The starting design was an antibody Fv that sat across a helix of its target, a bacterial dodecin domain-containing protein, and also caught the target's N-terminus. Both the complexes and the binding outcomes described here were computed, not measured. Residues are numbered sequentially along each chain.

Target sequence: MKDKKKKKSKDEVISAASATESSGSVGSVARVTEIIASSPTSFEDAVAVGVARACKTLQNVTGAWVQDQKVDVADGKITAFRVNLKVTFILND

Starting design: VH: QVQLQESGPGLVKPSQTLSLTCSFSGFSLSNIFVGVGWIRQPSGKGLEWLAHIRGRNTIFYNPSLKSRLTISKDTSKNQVSLKITSVTAADTAVYFCARMILSNPGYSSWGQGTLVTVSS VL: DIQMTQSTSSLSASVGDRVTITCRASQSIDDYLNWYQQKPGKAVKLLIYWANKLQSGVPSRFSGSGSGTDYTLTISSLQQEDFATYFCQQTYTGPSTFGQGTKLEIK

The two are predicted to dock like this:
Amino acid sequence: MKDKKKKKSKDEVISAASATESSGSVGSVARVTEIIASSPTSFEDAVAVGVARACKTLQNVTGAWVQDQKVDVADGKITAFRVNLKVTFILND
Amino acid sequence: QVQLQESGPGLVKPSQTLSLTCSFSGFSLSNIFVGVGWIRQPSGKGLEWLAHIRGRNTIFYNPSLKSRLTISKDTSKNQVSLKITSVTAADTAVYFCARMILSNPGYSSWGQGTLVTVSS
Amino acid sequence: DIQMTQSTSSLSASVGDRVTITCRASQSIDDYLNWYQQKPGKAVKLLIYWANKLQSGVPSRFSGSGSGTDYTLTISSLQQEDFATYFCQQTYTGPSTFGQGTKLEIK
Repeated sequence: MKDKKKKKSKDEVISAASATESSGSVGSVARVTEIIASSPTSFEDAVAVGVARACKTLQNVTGAWVQDQKVDVADGKITAFRVNLKVTFILND
Repeated sequence: QVQLQESGPGLVKPSQTLSLTCSFSGFSLSNIFVGVGWIRQPSGKGLEWLAHIRGRNTIFYNPSLKSRLTISKDTSKNQVSLKITSVTAADTAVYFCARMILSNPGYSSWGQGTLVTVSS
Repeated sequence: DIQMTQSTSSLSASVGDRVTITCRASQSIDDYLNWYQQKPGKAVKLLIYWANKLQSGVPSRFSGSGSGTDYTLTISSLQQEDFATYFCQQTYTGPSTFGQGTKLEIK
């Protein structure tokens, strides 16, 4: 079974001034998009699922911030592990 | 180069436990994006997904068979194992193992398959 | 469970033809759709993942399309080596399921 349950993509652009990035190159611009991913198993797996899905539609993904971690509970049991990710990617010019 | 090879008993009697091993090379299950699944195909029939293991301990079973299935891994030996308890003639099939990378969520490399016949 | 239906169990076609094979999911699967080729004596081969992404090493005459519940595999100019059985698979939710297969035969 593929464990990807829900994925939401939210186009949120945060421009980063690139002169301070470790690349040593001419400045570049990164964008950030927000997604929510979940896993029935763990937060670690939820992050992996979220990053994998983001790479389907985004090029040059370089990282992600874990903004929030939440769980779903039903009948006294955890039923899902959710993460809110801000996924960083570099624009190609 | 990625390679997978299934091994199993060939012939199993009804009510016994079927044990299968997938031995692979060219990748490691220490990579949390990589998983191995088991798929079977009865003669002249379609493909039935059985189980998948990835990451530290993320395991999925086909719920119609879940009470009979156990998947496990040995990362140091590059092996994944599947056990099916209480077999019947309905478990006669070719058994495949295959690798999936989470970012490319298809089974991108398959073994050649191993035939298991359940017969008294 | 999500049922995957390939409404055509076999197709006859000639080399050079444009061939389409369809797959319908019983509910939306958000592009978690793969296409495979199976030939006797050969390992199963992944052709398309994410509904429309071409797997490395697969000829560009293969393409995938569709969304939601309806997906297609297209071979733009059929070659002799393309006669095989083709399966779709959803990986959106458990259990993962395959279509019944479509056998592509020489006309």

Heavy-chain Ile32, Phe33, Leu102 and Ser103 covered a hydrophobic patch on the helix, made of target Ala48, Val49, Val51 and Ala52. At the acidic end, heavy-chain Arg54 and Arg56 formed salt bridges with target Asp45 and Glu44, respectively. At the basic end, light-chain Asp30 and Asp31 paired with target Arg53 and Lys56, and light-chain Trp50 lay against both basic residues. Heavy-chain Phe60 met target Met1, while heavy-chain Met100 and light-chain Thr91 met target Lys2. Each mutant was made from and compared with the parent, meaning the best design up to that point.

Next to the parent, the mutant with heavy-chain Arg54Tyr and Phe60Tyr was predicted to bind worse. Arg54 had paired with target Asp45 and Phe60 had rested on target Met1, but the mutant could not be placed reliably. Losing the charge was a plausible cause, though this pair did not separate the two mutations.

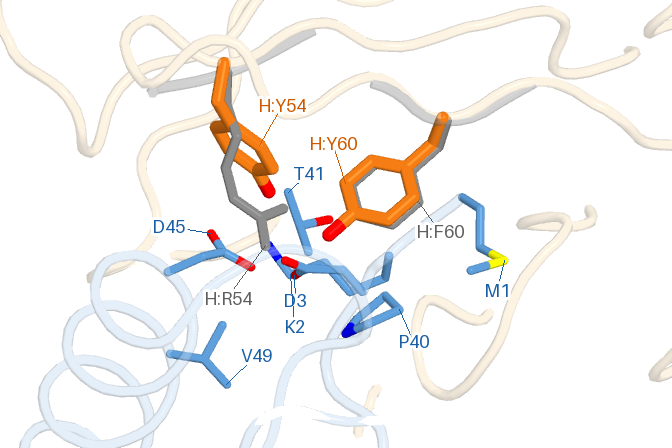
Heavy-chain Arg54Tyr and Phe60Tyr are laid onto the parent's pose near target Met1 and Asp45, with old side chains gray, new ones orange and target residues blue. Here and below, any dashes link polar atoms that lie close in one sampled model; the text goes by what most predictions agree on, which may be fewer bonds.

After heavy-chain Thr58Leu and light-chain Gly94Asp, the modelled Fv held on about as tightly as the parent. Leucine lay against target Thr41 and Asp45 just as threonine had, and the aspartate made fuller contact with target Met1. Meanwhile, light-chain Asp30 and Trp50 lost their hold on target Arg53. Gains and losses may have cancelled, and neither mutation was kept.

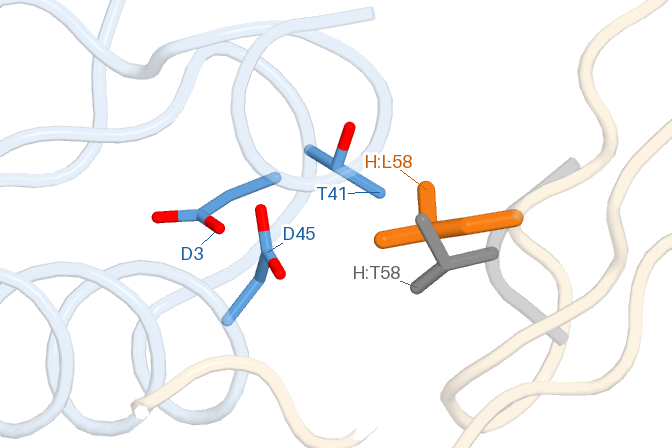
Heavy-chain Thr58Leu is shown with target Asp3, Thr41 and Asp45.

With heavy-chain Arg54Tyr applied alone, predicted binding was reduced. A neutral ring could not reproduce the salt bridge to target Asp45, and no dependable pose emerged. This mutation was therefore enough to do harm without Phe60Tyr.

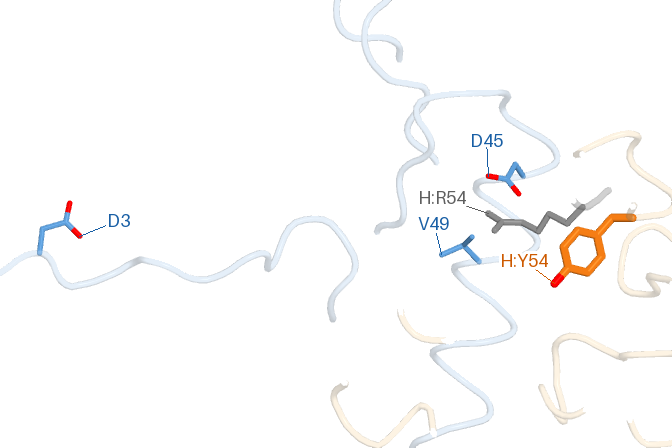
Heavy-chain Arg54Tyr is shown with target Asp3, Asp45 and Val49.

Heavy-chain Arg54His weakened the computed binding and left the pose uncertain. Histidine is shorter than arginine and mostly uncharged at neutral pH, so it was probably a poor partner for target Asp45.

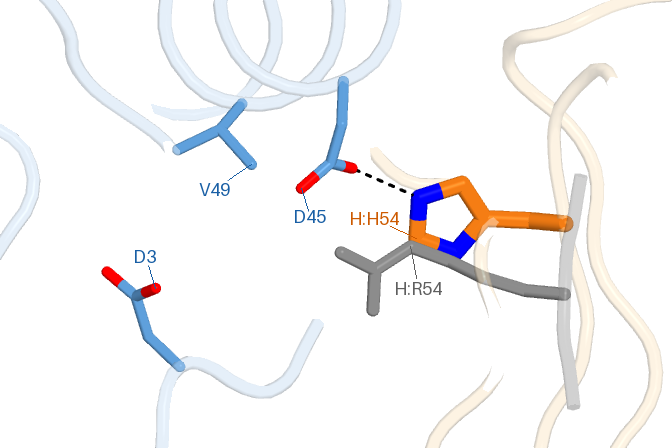
Heavy-chain Arg54His appears beside target Asp3, Asp45 and Val49.

With heavy-chain Ser103Asp and light-chain Tyr32Ala, the complex was expected to form less readily. The serine had sat on target Ala52, while the tyrosine had only grazed target Arg53. A carboxylate beside the hydrophobic patch may have been costly, but with two mutations and no trustworthy pose, the blame could not be assigned.

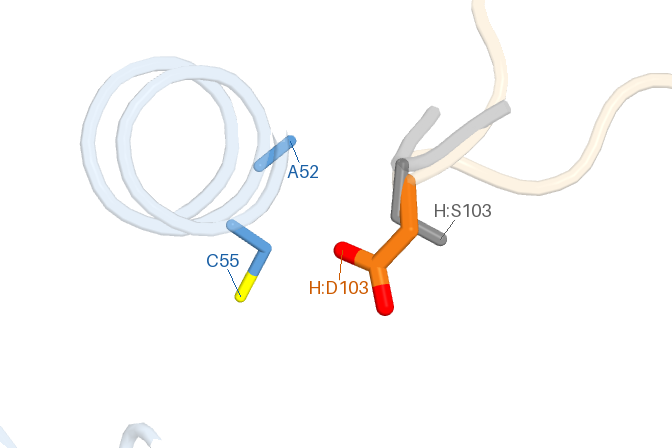
Heavy-chain Ser103Asp is laid onto the parent's pose near target Ala52 and Cys55.

For the light-chain Tyr32Thr mutant, predicted binding was on par with the parent's. The glancing contact with target Arg53 gave way to no consistent contact at all, suggesting that the ring contributed little in this pose. The parent was retained.

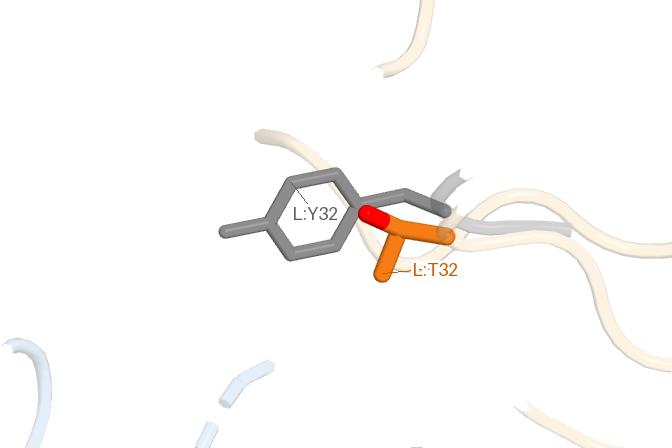
Light-chain Tyr32Thr is shown with the parent laid onto the new pose and no target residue near enough to draw.

Compared with the parent, the heavy-chain Phe60Ile mutant was predicted to bind about equally well. Isoleucine took over the contact with target Met1, so an aromatic ring seemed unnecessary. Heavy-chain Arg54 gained a hydrogen bond to the Met1 backbone, and light-chain Ser96 and Tyr32 settled against target Met1 and Arg53, respectively. These additions brought no clear advantage, and the mutation was dropped.

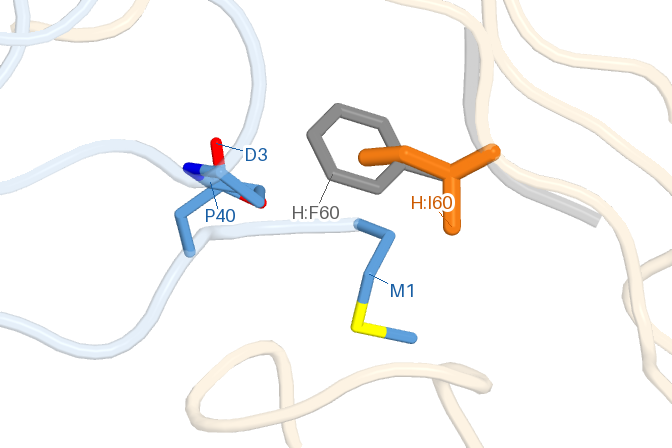
Heavy-chain Phe60Ile is shown with target Met1, Asp3 and Pro40.

After heavy-chain Arg54Lys, the Fv was predicted to hold the target more loosely, and its position was poorly defined. Lysine kept the positive charge, so charge alone was apparently insufficient. Together with the tyrosine and histidine results, this suggested that pairing with target Asp45 depended on arginine's reach and its flat, hydrogen-bonding guanidinium group.

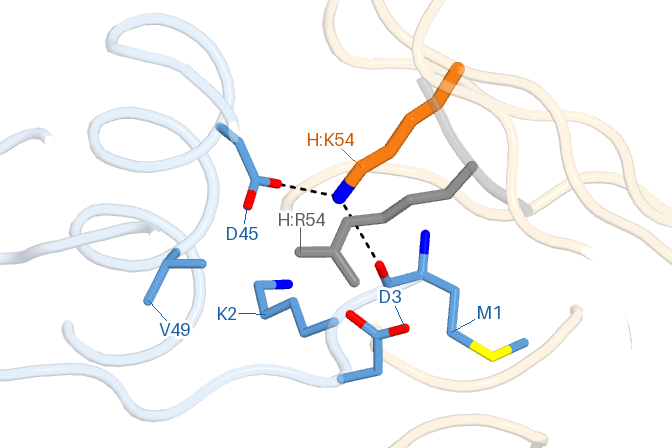
Heavy-chain Arg54Lys appears among target Met1, Lys2, Asp3, Asp45 and Val49.

With heavy-chain Thr58Tyr applied, predicted binding was enhanced. Tyrosine preserved threonine's packing on target Thr41 and Asp45 and added hydrogen bonds to target Ser42 and Glu44. The earlier leucine, tested in a double mutant, had offered only the packing, so the benefit plausibly came from a long side chain carrying a hydroxyl to the start of the helix. This mutant became the parent.

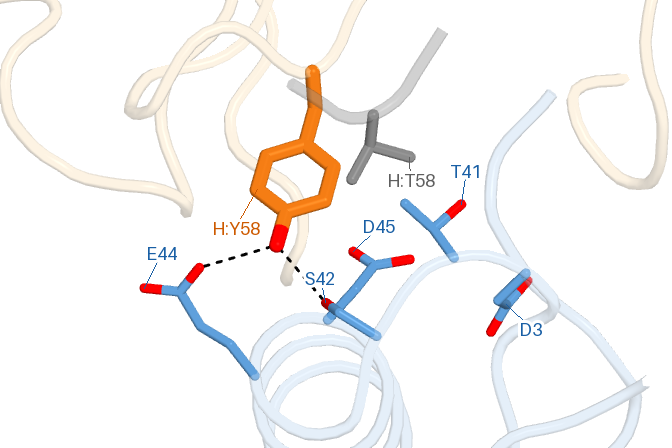
Heavy-chain Thr58Tyr is shown with target Thr41, Ser42, Glu44 and Asp45.

Light-chain Tyr92Gln weakened binding in the model. The tyrosine had only brushed target Lys2, and glutamine found no lasting partner, yet the Fv shifted. Light-chain Tyr32 and Trp50 picked up contacts with target Lys56 and Cys55, while light-chain Asp30 and Asp31 lost their salt bridges. The tyrosine may have helped to position the neighbouring loop.

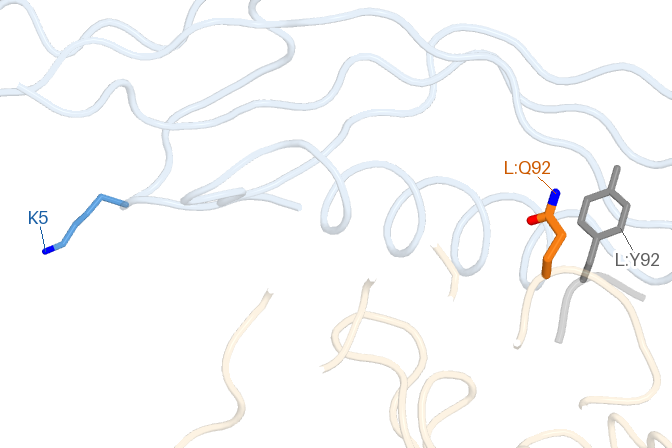
Light-chain Tyr92Gln appears beside target Lys5.

With heavy-chain Arg56Thr, the complex was expected to form less readily. The salt bridge to target Glu44 was replaced by packing on Glu44 and Asp45 and a hydrogen bond to Asp45. As the pose moved, heavy-chain Tyr58 reached target Pro40 and light-chain Asp30 made a backbone hydrogen bond to target Lys56. However, Tyr58 lost its hydrogen bonds and heavy-chain Phe33 left target Ala52, and the losses apparently outweighed the gains.

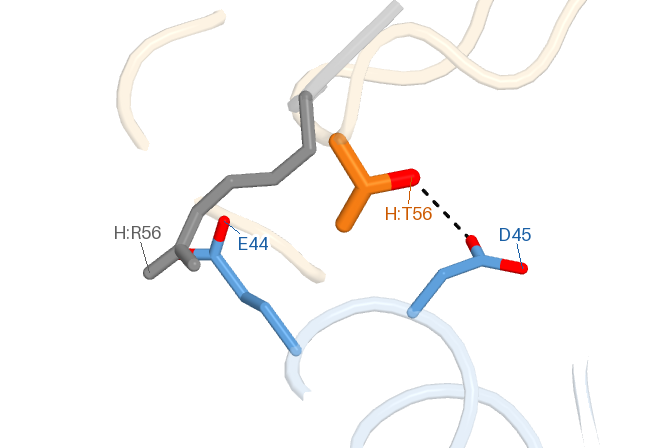
Heavy-chain Arg56Thr is shown near target Glu44 and Asp45, with the parent laid onto the new pose.

For the light-chain Tyr32Asp mutant, computed binding was weaker than the parent's. Where tyrosine had skimmed target Lys2, Lys6 and Arg53, aspartate formed a salt bridge with target Lys56. The Fv shifted, with light-chain Asp30 switching from target Arg53 to Lys56 and light-chain Trp50 reaching target Cys55. Heavy-chain Phe33 lost target Ala52, and heavy-chain Tyr58 lost its hydrogen bond to target Glu44. The new charge pair seemed to come at the expense of the fit elsewhere.

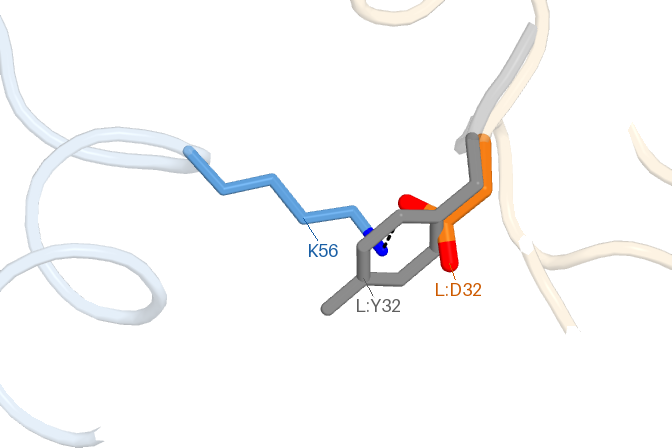
Light-chain Tyr32Asp is shown near target Lys56, with the parent laid onto the new pose.

Next to the parent, the light-chain Thr91Trp mutant was predicted to bind worse. Threonine had made only marginal contact with target Met1 and Lys2 in this parent, whereas tryptophan lay against Lys2. The contacts did not explain the decline, although so large a ring may have been hard to accommodate.

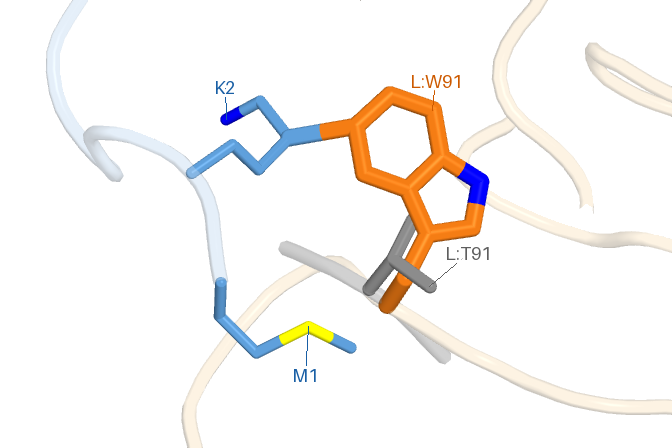
Light-chain Thr91Trp appears beside target Met1 and Lys2.

After heavy-chain Leu102Trp and light-chain Trp50Glu, the Fv was predicted to hold on far more loosely, with no reliable pose. Leu102 had covered target Ala48, Val49 and Ala52, and Trp50 had lain against target Arg53 and Lys56. Crowding at the hydrophobic patch, loss of the light-chain aromatic surface, or both could have been responsible.

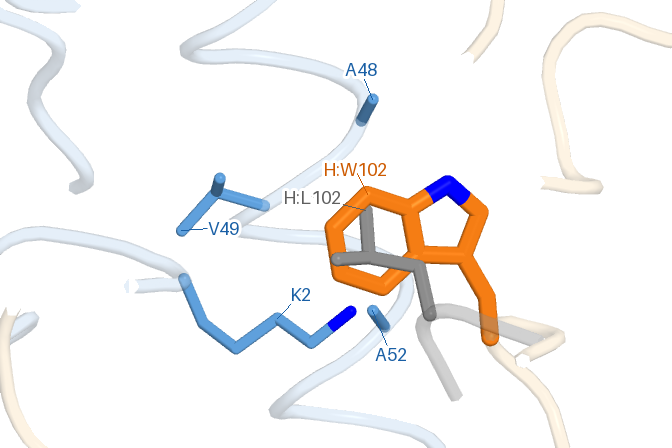
Heavy-chain Leu102Trp is laid onto the parent's pose near target Lys2, Ala48, Val49 and Ala52.

With heavy-chain Ile32Asn and Arg56Asp applied, predicted binding was greatly reduced, and the mutant could not be placed with confidence. Ile32 had rested on target Glu44 and Ala48, and Arg56 had paired with Glu44. One mutation made a hydrophobic contact polar and the other put an acid where it would probably face an acid, but their separate costs were unknown.

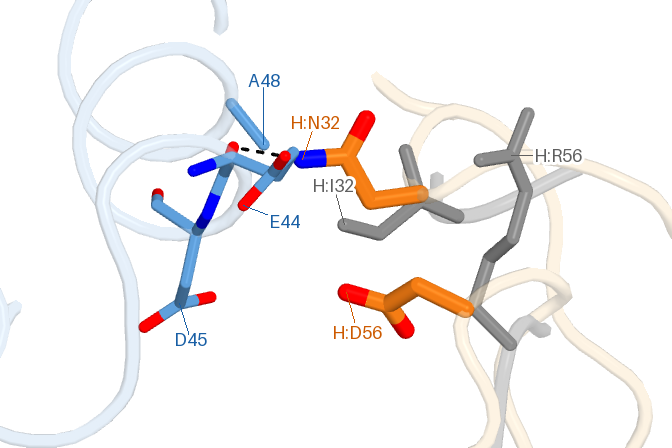
Heavy-chain Ile32Asn and Arg56Asp are shown with target Glu44, Asp45 and Ala48.

Light-chain Asp31Ala sharply weakened the computed binding and left no convincing pose. The aspartate had both packed against target Lys56 and formed a salt bridge with it. Since only this side chain was changed, it was probably a major anchor for this parent at the basic end of the helix.

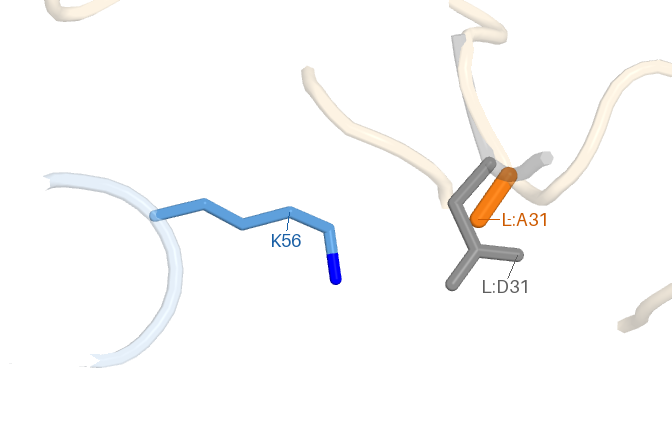
Light-chain Asp31Ala is laid onto the parent's pose beside target Lys56.

With heavy-chain Arg56Thr and Ser103Thr together, the complex was expected to form more readily. Thr56 again traded the salt bridge to target Glu44 for packing and a hydrogen bond to target Asp45. The pose shifted with the same gains and losses as for Arg56Thr alone, plus a contact between light-chain Tyr32 and target Lys56. Because Arg56Thr alone had set this same parent back, Ser103Thr made the difference in this pairing. Thr103 touched target Ala52 and Cys55 just as serine had, so its extra methyl may simply have fitted that surface more snugly. Both mutations were carried forward.

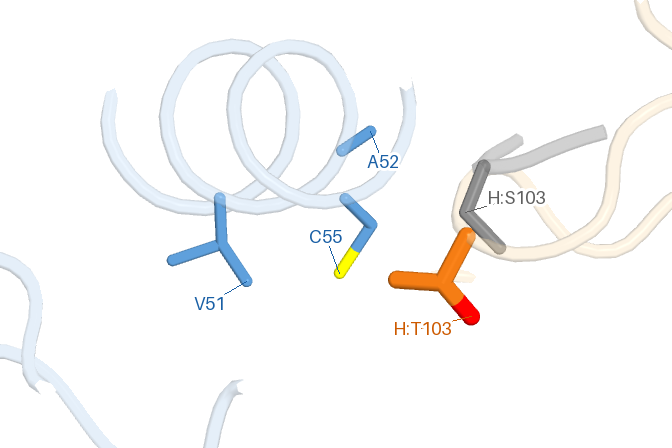
Heavy-chain Ser103Thr is shown with target Val51, Ala52 and Cys55.

For the heavy-chain Phe60Met mutant, predicted binding was stronger than the parent's. Both side chains lay against target Met1, so the contacts offered no clear explanation. Flexible methionine may have conformed to it better than a rigid ring or the branched isoleucine tried in an earlier parent. The mutation was kept.

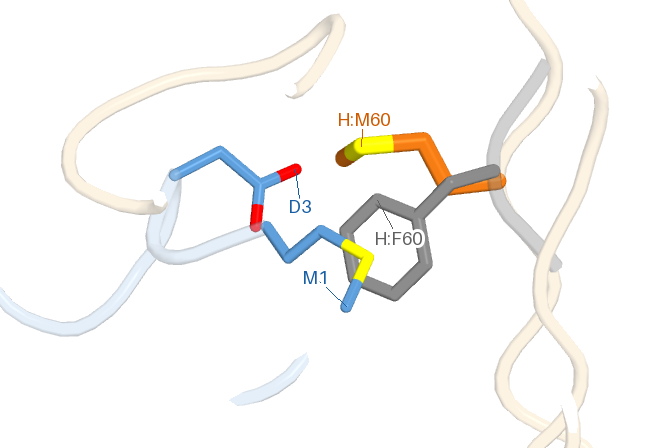
Heavy-chain Phe60Met appears beside target Met1 and Asp3.

That mutant was the best design overall, with a confidently modelled interface and far better predicted binding than the start. It carried heavy-chain Arg56Thr, Thr58Tyr, Phe60Met and Ser103Thr, with the light chain unchanged.

Final design: VH: QVQLQESGPGLVKPSQTLSLTCSFSGFSLSNIFVGVGWIRQPSGKGLEWLAHIRGTNYIMYNPSLKSRLTISKDTSKNQVSLKITSVTAADTAVYFCARMILTNPGYSSWGQGTLVTVSS VL: DIQMTQSTSSLSASVGDRVTITCRASQSIDDYLNWYQQKPGKAVKLLIYWANKLQSGVPSRFSGSGSGTDYTLTISSLQQEDFATYFCQQTYTGPSTFGQGTKLEIK

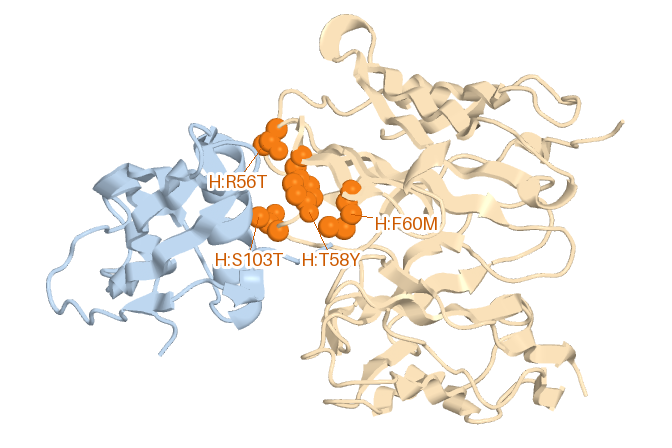
The whole final complex is shown with the target pale blue, the Fv pale orange and the side chains that differ from the start as orange spheres.

Taken together, the predictions favored a binder with a largely hydrophobic centre and polar partners at both ends of the helix. Heavy-chain Ile32, Phe33, Leu102 and Thr103 covered the face from target Ala48 to Cys55. Target Asp45 was best served by arginine at heavy-chain 54, with tyrosine at 58 beside it, which in the final pose hydrogen-bonded to target Asp3. Threonine at heavy-chain 56 was favored only together with Thr103. Target Met1 suited a mostly nonpolar pocket, formed by heavy-chain Met60, Trp49, His52, Met100 and Tyr107 with light-chain Ser96. Target Lys56 ended up held by light-chain Tyr32, Trp50 and the Asp30 backbone. Light-chain Asp31 was no longer among the final contacts, but the large earlier cost of removing it argued for keeping that acid.

The predictions disfavored replacing heavy-chain Arg54, even with lysine, and putting aspartate at light-chain 32, tryptophan at 91 or glutamine at 92. Less certainly, since the evidence came from double mutants, they also disfavored charged, strongly polar or much bulkier side chains over the hydrophobic patch, an acid facing target Glu44, and loss of the light-chain Trp50 ring.